# Side-chain chemistry in a minibinder for cyclin delta-3

This site on cyclin delta-3, a protein from flowering plants (Mesangiospermae), poses a mixed chemical problem. Nonpolar side chains on its helices lie close to charges of both signs, so a binder has to cover greasy surface without leaving charged groups short of partners or water. All structures and outcomes here come from computation, and none has been measured in an experiment.

Target sequence: MKVGSELVYGGPRATALPSVLLRHSRAGPRCSYSSATPDHVSFIKEVAATQPPQHLSQLLTMLKTKGESIISPGAKEGLIPLAIPLAKNSSGAVTALLRWPTAPSGMDMPVVEVRKHGVWLLAKNVDQLIHRILVEEDAKNSGESNDELFRASADVGEKLYKKGDFAKSQISKLDIYLLRKVGLFPDVLERKVKWHFEEGDHVSALVTGEFYTKKEHFPGFARPYVFNAEVLLKVGRTVEAKDAARGALKSPWWTLGCSYQEVADIAQWEDEQIEYIKEKVTDEGRQADLKKGKAPAQVALDEAAFLLDLASIEGTWDDHVEQVADRYREAGLTDFARFVQYRD

Starting binder, 89 residues: MSSLALALLEALYDFFQRLKDESNSSFSSSSDSDSDDDDHDSRRSRRDRLFRRARRAFRALLDLILIILGIDPNEEVSKFFDEKIIPFL

A model of the two together, with the target as the first chain:
Amino acid sequence: MKVGSELVYGGPRATALPSVLLRHSRAGPRCSYSSATPDHVSFIKEVAATQPPQHLSQLLTMLKTKGESIISPGAKEGLIPLAIPLAKNSSGAVTALLRWPTAPSGMDMPVVEVRKHGVWLLAKNVDQLIHRILVEEDAKNSGESNDELFRASADVGEKLYKKGDFAKSQISKLDIYLLRKVGLFPDVLERKVKWHFEEGDHVSALVTGEFYTKKEHFPGFARPYVFNAEVLLKVGRTVEAKDAARGALKSPWWTLGCSYQEVADIAQWEDEQIEYIKEKVTDEGRQADLKKGKAPAQVALDEAAFLLDLASIEGTWDDHVEQVADRYREAGLTDFARFVQYRD
Amino acid sequence: MSSLALALLEALYDFFQRLKDESNSSFSSSSDSDSDDDDHDSRRSRRDRLFRRARRAFRALLDLILIILGIDPNEEVSKFFDEKIIPFL
């Protein structure tokens, strides 16, 4: 299991943006020529070359208050290279921000759990996760909420959610409150479908599963299509399930929420997609795409995406990092190349 | 115009619920075995038609809500979605 060994590394270093410049500008040999990884906010500005989520510091404090270990944003060994690690829980699960160059509108910096074969979407953004954490804490025990956690969310938490709001809402179920007041969540929608099956309501399970797949809900993620294929199988609609699984494999495979093989079995494919992608990243595949008139930068970007799909099959992320970074450079994305290669 | 749109959404929601209940009843009762071609084929066909009609009714309901909200923000239709559809899901 690669995940455990990749997550051994310590928390973020306290050194900031000036340490990179200090290698070039400071007098005296007392400064080492190496630099330590900056904190998460500085890392996102300097290495990921983008604006950090506004309330990331509050989320980090909240995760620490929940008992998670804050880890270095450069502790990326063994992880999908598009991840910016935030924290690790007692089970070893890594929470991260996802940064990718083809992120759909509304999915700039989602919060994910990093898994062997890719990622699981936890929330579309930091604010959505902060909101959900506060609601869930408030819902645990009437009057026994963790005040430390609410204090850790500071002014941001109070703006999003005040203690007692769930009770005052007169919404009896937490999952319904989340869907109405916070946002759509993959785990909540999948739980609703499973509940419909437990009640014997196959029609409601199916239509809720279809609602989950609407492209504006979780753009760029294949997980809804994979889950819908599983629902269709469960109600005996094998041909529709095959088609849904085949559709899922047109999205990034690191967003499936499971192994490629599990989806390929439903799709009734042997090696066709793997062999196609292997061919696409060859010199012959590149020349064929250039011949069709694709811009060289787009060909390179597509090849990086295919390399990430290949890495997702067995979770061999480190084996592909250099090739992915090279493709990003060829596409003119030098900041992304540095980001994906960055290591403590 | 809002009240007419809301009445249509409520009627379509009620229609979906009736189809769903009828479909689930048919679906549930056929779980044992396939023993008689004429009876079981007819029951499977009726169940499958009810199932498809229920799915189409719900898709139409959702599409209509999204079209209305996409053209003009509507507090009553948003409230219907939040109070009827979301809890149902």
């Amino acid at each position: 299991m690669k995940v455990g060994s990749e997550l051994v590394y310590g928390g973020p270093r306290a050194t900031a943006l000036p340490s990179v410049l200090l290698r070039h500008s400071r007098a005296g040999p007392r400064c080492s020529y190496s630099s330590a990884t900056p904190d998460h906010v500085s890392f996102i500005k300097e290495v990921a070359a983008t604006q950090p989520p506004q309330h990331l510091s509050q989320l980090l404090t909240m995760l620490k208050t929940k008992g998670e270990s804050i880890i270095s944003p450069g502790a990326k060994e063994g992880l999908i290279p598009l991840a910016i690690p935030l924290a690790k829980n007692s089970s070893g699960a890594v929470t991260a921000l996802l940064r990718w160059p083809t992120a759909p509108s509304g999915m700039d910096m989602p919060v994910v759990e990093v898994r062997k074969h890719g990622v699981w979407l936890l929330a579309k953004n930091v604010d959505q996760l902060i909101h959900r954490i506060l609601v869930e804490e408030d819902a645990k025990n009437s009057g026994e909420s963790n005040d430390e956690l609410f204090r850790a969310s500071a002014d941001v938490g109070e703006k999003l959610y005040k203690k007692g709001d769930f009770a005052k809402s007169q919404i009896s179920k937490l999952d319904i409150y989340l869907l109405r007041k916070v946002g759509l969540f993959p785990d909540v929608l999948e739980r609703k479908v499973k509940w419909h099956f437990e009640e014997g309501d196959h029609v409601s399970a199916l239509v809720t599963g279809e609602f989950y797949t609407k492209k504006e809900h979780f753009p760029g993620f294949a997980r809804p299509y994979v889950f819908n294929a599983e629902v269709l199988l469960k109600v005996g609609r094998t041909v529709e399930a095959k088609d849904a699984a085949r559709g899922a494999l047109k999205s990034p495979w690191w967003t499936l929420g499971c192994s490629y093989q599990e989806v390929a079995d439903i799709a009734q494919w042997e090696d066709e997609q793997i062999e196609y992608i292997k061919e696409k990243v060859t010199d012959e595949g590149r020349q064929a795409d250039l011949k069709k008139g694709k811009a060289p930068a787009q060909v390179a970007l597509d090849e990086a995406a295919f390399l990430l799909d290949l890495a997702s099959i067995e979770g061999t992320w480190d084996d592909h990092v250099e090739q992915v970074a090279d493709r990003y450079r060829e596409a003119g994305l030098t900041d992304f190349a540095r980001f994906v290669q960055y290591r403590d | 115009m809002s009240s007419l749109a809301l009445a249509l959404l409520e009627a379509l929601y009620d229609f979906f619920q009736r189809l769903k209940d009828e479909s689930n009843s048919s679906f549930s009762s056929s779980s044992d075995s396939d023993s008689d071609d004429d009876d079981h084929d007819s029951r499977r066909s009726r169940r499958d038609r009810l199932f498809r009609r229920a799915r189409r009714a719900f898709r139409a309901l959702l599409d209509l809500i999204l079209i209305i909200l996409g053209i003009d923000p509507n507090e009553e239709v948003s409230k219907f979605f939040d109070e009827k559809i979301i809890p149902f899901l």

In the starting model, binder helix 1 lies by the target's Asp201 and Val203. Helix 2 runs past the target's Leu206, Val207 and Phe211, pairing charges with Glu210, Lys214, Arg237 and Glu240. Helix 3 and the binder's tail reach from the target's Ile176, Leu179 and Arg180 to its His196 and Thr208. Every replacement is made in the binder, and each trial is compared with the parent sequence, the best design up to that point.

## Helices 2 and 3 near the target's Leu206 and Arg180

Trial 1 combines S23P, R55H, L66F and I86K, and as a result much of the predicted affinity is lost. The variant cannot be placed reliably on the target. In the parent sequence, Arg55 lies against the target's Leu206 and forms salt bridges with Glu210 and Glu240, while Ile86 rests on the target's Leu179 and Arg180. Histidine is shorter than arginine and mostly uncharged, and Lys86 would bring a positive charge toward Arg180. Proline may also disrupt helix 1, so no single cause can be assigned.

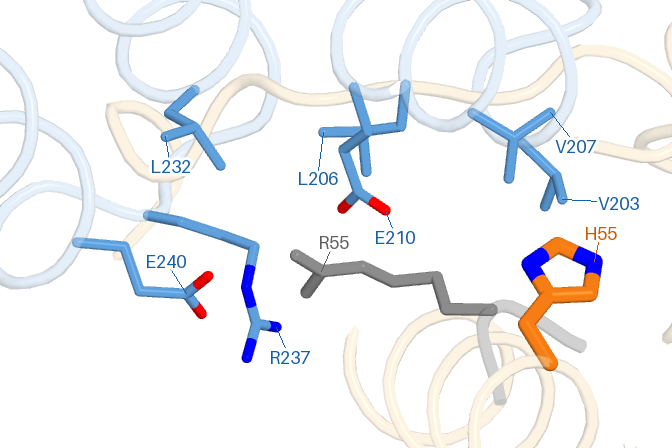
R55H laid onto the earlier design's pose near target Leu206, Glu210, Arg237 and Glu240, with the old side chain gray, the new one orange and target residues blue. Each close-up shows one of several predicted models, with close polar atoms joined by dashes; only those that persist from model to model count as bonds in the text.

Trial 2 makes I86L alone, which on the computed evidence is a large loss for binding. No dependable bound arrangement emerges. Leucine matches isoleucine in size and greasiness but branches one carbon farther from the backbone, which suggests that the fit against the target's Leu179 and Arg180 depends on shape.

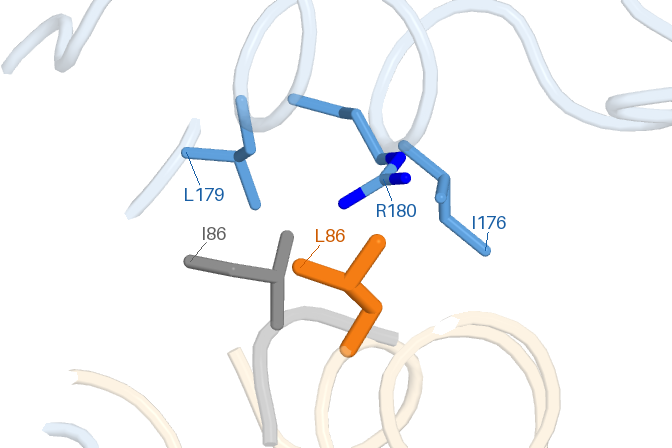
I86L beside target Ile176, Leu179 and Arg180.

The summary for trial 3, F51Y, is a neutral change in predicted binding. Binder Phe51 touches the target's Val203, Leu206 and Arg237, and tyrosine keeps the latter two. The retained ring probably does most of the work, with the hydroxyl bringing no net benefit. The parent sequence keeps Phe51.

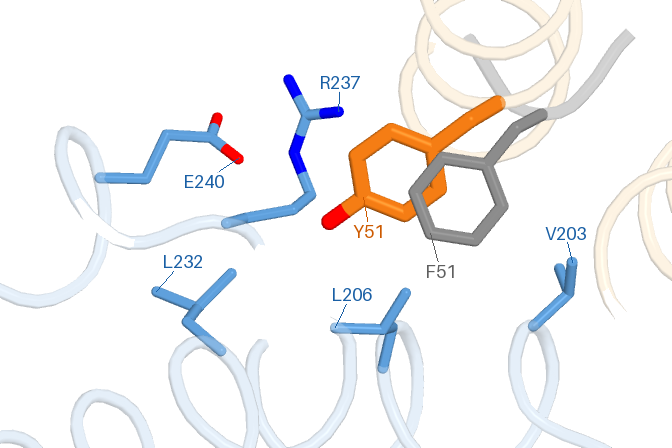
F51Y among target Val203, Leu206, Leu232, Arg237 and Glu240.

In trial 4, E83Y appears to impair predicted binding severely. Binder Glu83 only grazes the target's Arg180, yet with tyrosine the model finds no convincing complex. So faint a contact does not explain the result, though a bulky ring may be hard to accommodate here.

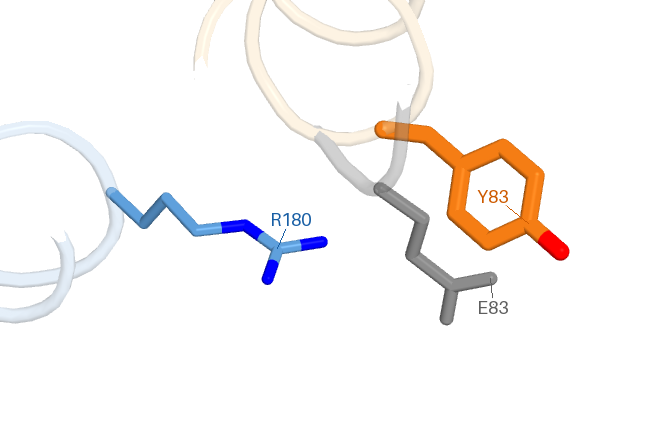
E83Y next to target Arg180.

For the E83N variant of trial 5, the computed strength of binding persists at about the same level. Asparagine makes a hydrogen bond to the target's Arg180. The negative charge at position 83 therefore seems dispensable when a small polar group takes its place. With no clear gain, Glu83 stays.

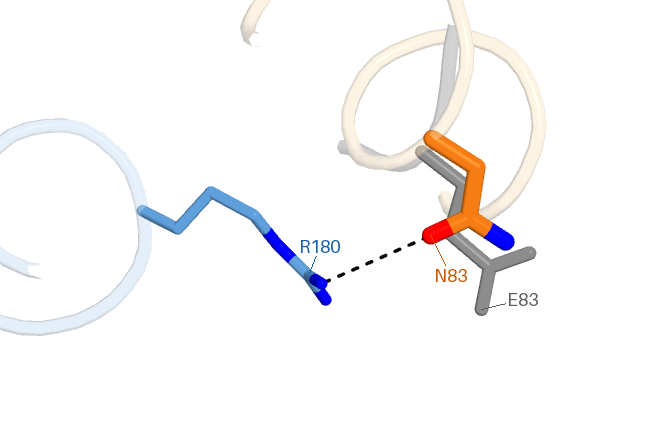
E83N next to target Arg180.

Trial 6 introduces I86F, and as a result predicted affinity falls sharply. The binder again lacks a trustworthy placement. Since both leucine and the larger phenylalanine fare badly, nonpolar character alone seems insufficient beside the target's Leu179 and Arg180, and isoleucine's particular shape is the likely requirement.

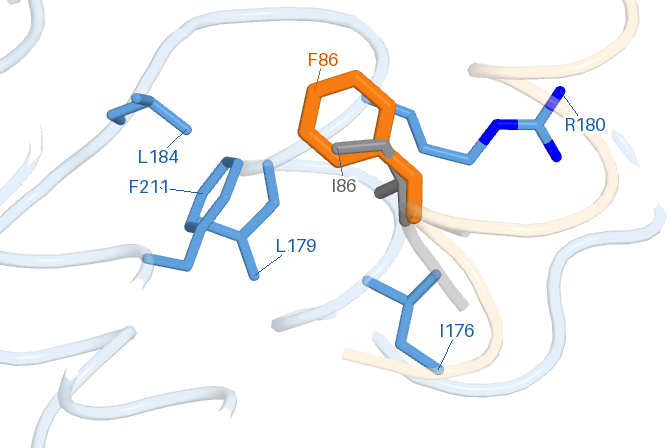
I86F with target Ile176, Leu179, Arg180, Leu184 and Phe211.

## The target's Val203 face and Arg237 edge

Trial 7 tests A54Y, which the calculations make a major loss for binding. Binder Ala54 just brushes the target's Val203, and the tyrosine variant yields no credible complex. A light contact need not mean spare room: alanine may suit this spot because the two helices pass too closely for a ring.

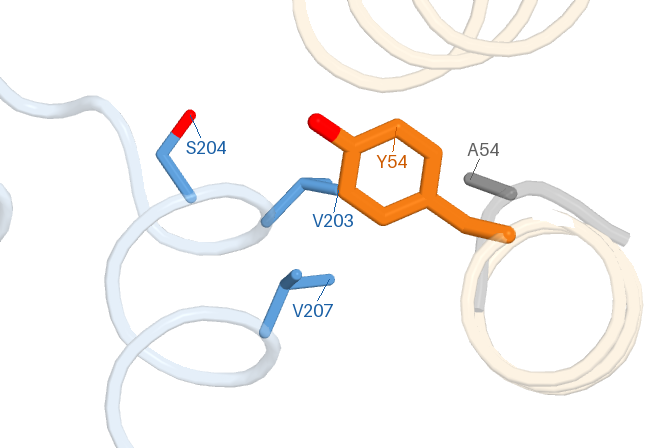
A54Y facing target Val203, Ser204 and Val207.

Trial 8 joins F51M, R55W, L62M and F88L, and in summary is a severe predicted setback. The bound position becomes uncertain. Tryptophan cannot reproduce the salt bridges of binder Arg55, and aromatic rings disappear from position 51, by the target's Leu206, and position 88, by its Ser204 and Val207. The side chain meeting the target's Phe211 and Lys214 from position 62 changes too. These effects cannot be separated.

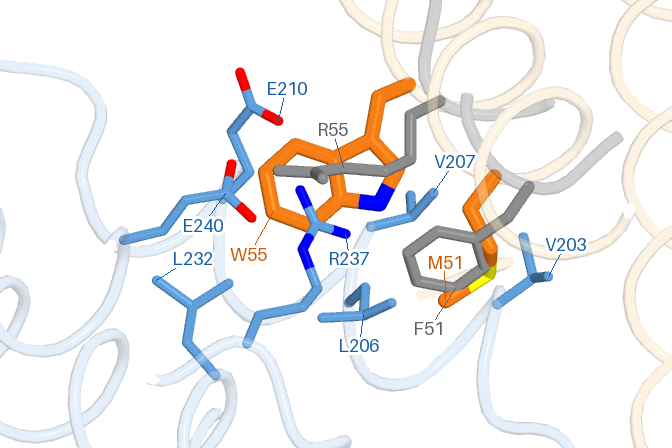
R55W and F51M near target Val203, Leu206, Glu210, Arg237 and Glu240.

In trial 9, R52D appears to improve predicted binding. Binder Arg52 has no lasting contact with the target, whereas Asp52 forms a salt bridge with the target's Arg237, which already pairs with binder Asp48. Reversing the charge plausibly both adds attraction and relieves a crowding of positive groups, since binder Arg55 is also near Arg237. Binder Leu62 loses touch with the target's Lys214, but the balance is favorable, and R52D enters the parent sequence.

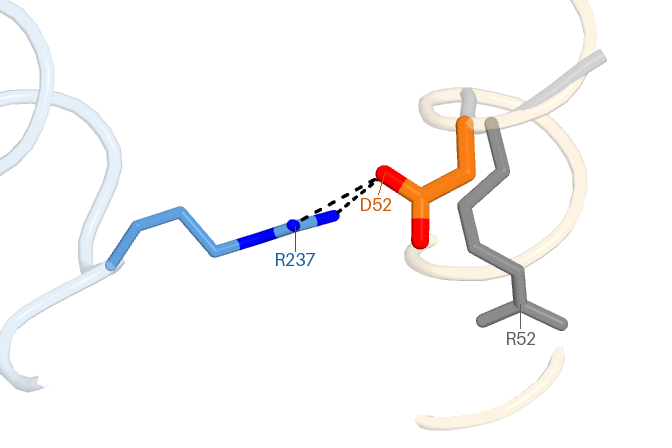
R52D beside target Arg237.

## The binder's loop and the target's Glu210 side

For the D34S variant of trial 10, the modelled strength of binding holds about steady. Position 34 lies in a binder loop, and neither aspartate nor serine engages the target consistently, which probably explains why removing this charge matters so little. The replacement is not kept.

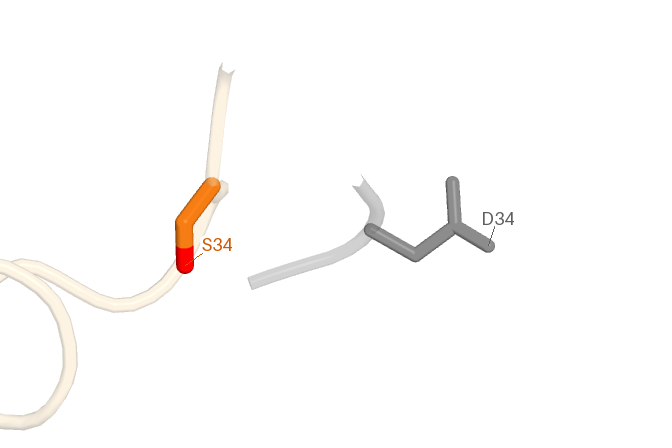
D34S, with the old binder laid onto the new pose and no target residue close enough to draw.

Trial 11 makes Y13R, K20R, R55M and L62Y, with the result that predicted affinity drops steeply. No reliable complex is obtained. Methionine could still cover the target's Leu206 but has no charge for Glu210 and Glu240, and tyrosine adds bulk where binder Leu62 meets the target's Phe211. Arg20 preserves the charge facing the target's Asp201, while Tyr13 has no regular target contact to lose. The responsible replacement is not identified.

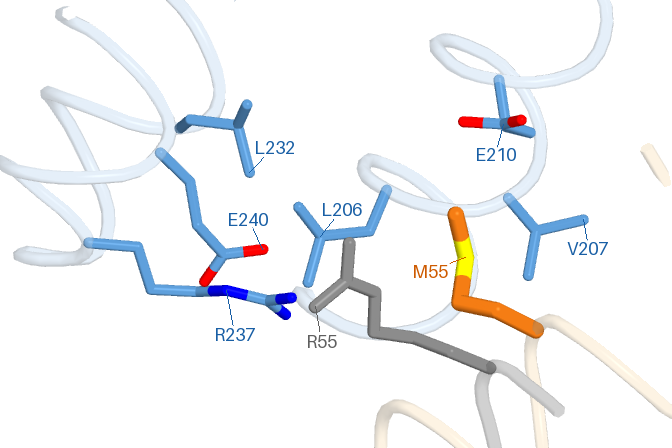
R55M near target Leu206, Glu210, Arg237 and Glu240.

Trial 12 makes R59I, which reads as a heavy loss for computed binding. Binder Arg59 forms a salt bridge with the target's Glu210, which the short, uncharged isoleucine hardly reaches. Elsewhere, binder Asn24 gains hydrogen bonds to the target backbone at His202 and Val203, but binder Phe16 loses the target's Val207 and binder Phe81 loses Phe211. The salt bridge may thus help hold the whole binder in register.

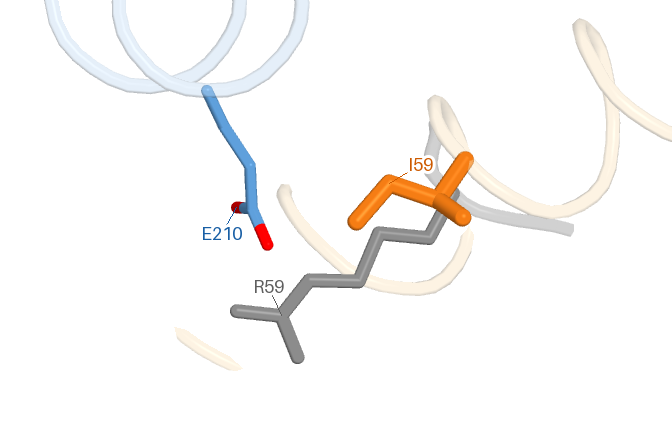
R59I opposite target Glu210.

For trial 13, with D48E, R55V, I86Y and L89D, the summary is a large predicted setback. The model cannot settle on a placement. Glu48 keeps its charge, but valine forfeits the salt bridges of Arg55, and tyrosine displaces the sensitive Ile86. Aspartate puts a charge where binder Leu89 lies against the target's Thr208 and Phe211. Any of these could contribute.

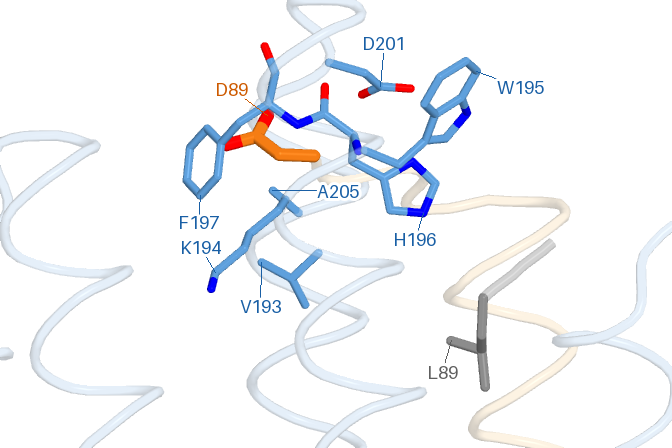
L89D laid onto the earlier design's pose, near target Trp195, His196, Phe197 and Asp201.

## Around the target's Val207 and Asp201

In trial 14, F58L appears to weaken predicted binding greatly. Leucine still touches the target's Val207, as phenylalanine does, but other contacts shift. Binder Phe16 loses Val207, Phe51 loses a contact with the target's Val235, and Asp48 loses its salt bridge with Arg237. New contacts from binder Ala54 to the target's Val203 and from the Pro87 backbone to its Lys192 do not compensate. The full ring probably sets the spacing that neighboring residues need.

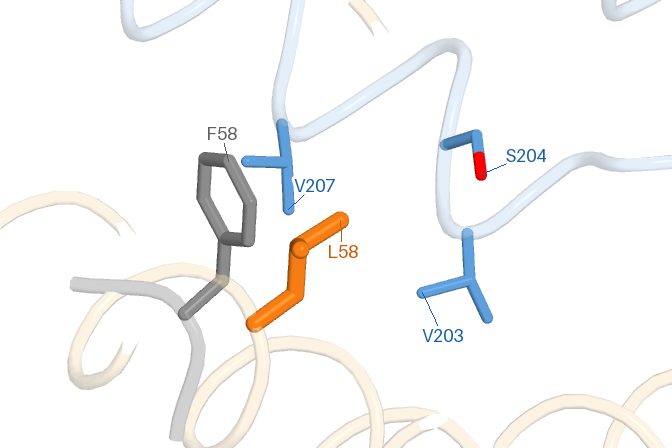
F58L against target Val203, Ser204 and Val207.

For the variant of trial 15, carrying F16V, F81M, E83A and I86A, the expected strength of binding shrinks drastically. No well-defined complex remains. The replacements trim nonpolar side chains that cover the target's Val203, Val207, Phe211 and Leu179, and remove a salt bridge that binder Glu83 makes with the target's Arg180 in the current parent sequence. Poorer coverage is a plausible cause, though no one replacement can be blamed.

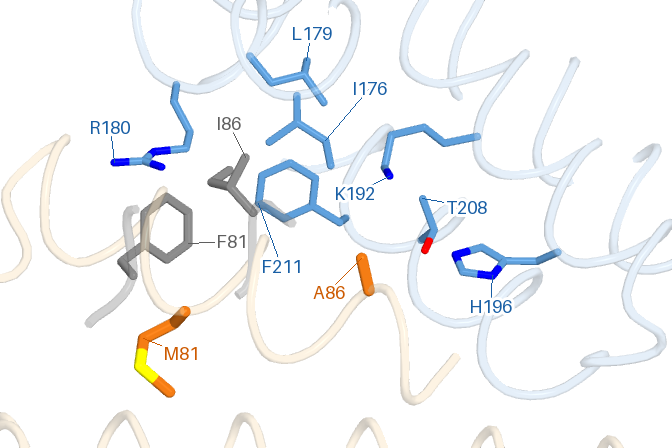
I86A and F81M laid onto the earlier design's pose, near target Ile176, Leu179, Arg180 and Phe211.

Trial 16 brings together K20R, F27A, I68F and K79Q, and as a result predicted affinity is gained. Like lysine, binder Arg20 pairs with the target's Asp201 and lies against Val203, but its broader guanidinium group also donates a hydrogen bond to Ser204. Positions 27, 68 and 79 have no persistent target contact in the parent sequence or the variant. The new bond is an appealing explanation, but K20R is never tested alone and also occurs in the unfavorable trial 11. All four replacements are carried forward.

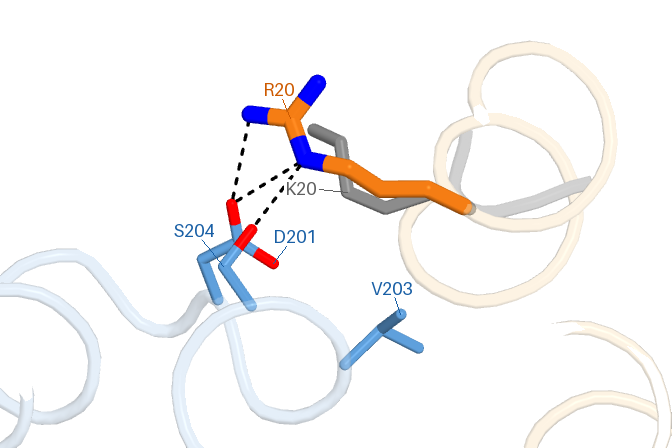
K20R with target Asp201, Val203 and Ser204.

## The resulting interface

The best design overall is that of trial 16, carrying K20R, F27A, R52D, I68F and K79Q. It is predicted to bind far better than the starting design, and its interface is modelled with confidence.

Final sequence: MSSLALALLEALYDFFQRLRDESNSSASSSSDSDSDDDDHDSRRSRRDRLFDRARRAFRALLDLILIFLGIDPNEEVSQFFDEKIIPFL

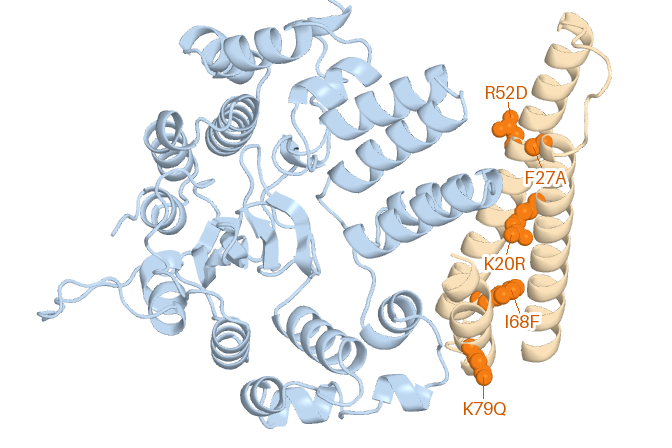
The whole final complex, with the target pale blue, the binder pale orange and side chains that differ from the start as orange spheres.

## What the target asks of a binder

The predictions favor closely fitted nonpolar side chains. The clearest cases are binder Phe58 over the target's Val207 and Ile86 against its Leu179 and Arg180, where even leucine is a poor substitute. Position 51 accepts phenylalanine or tyrosine beside the target's Leu206. Binder Phe16, Leu62, Phe81, Phe88 and Leu89 complete the cover from Val203 to Phe211, although they are changed only in groups.

Around this core, the predictions favor complementary charges: acids at binder positions 48 and 52 for the target's Arg237, Arg59 for its Glu210, Asp63 for its Lys214, and a basic residue at position 20 for its Asp201. Direct evidence is strongest for Asp52 and Arg59. Binder Arg55 reaches both Glu210 and Glu240, and every variant lacking it fares badly, though always with other replacements present.

The models argue against bulky rings at binder positions 54, 83 and 86, a smaller side chain at 58, and an uncharged one at 59. They favor keeping position 54 small, position 83 compact and polar, and position 52 negative.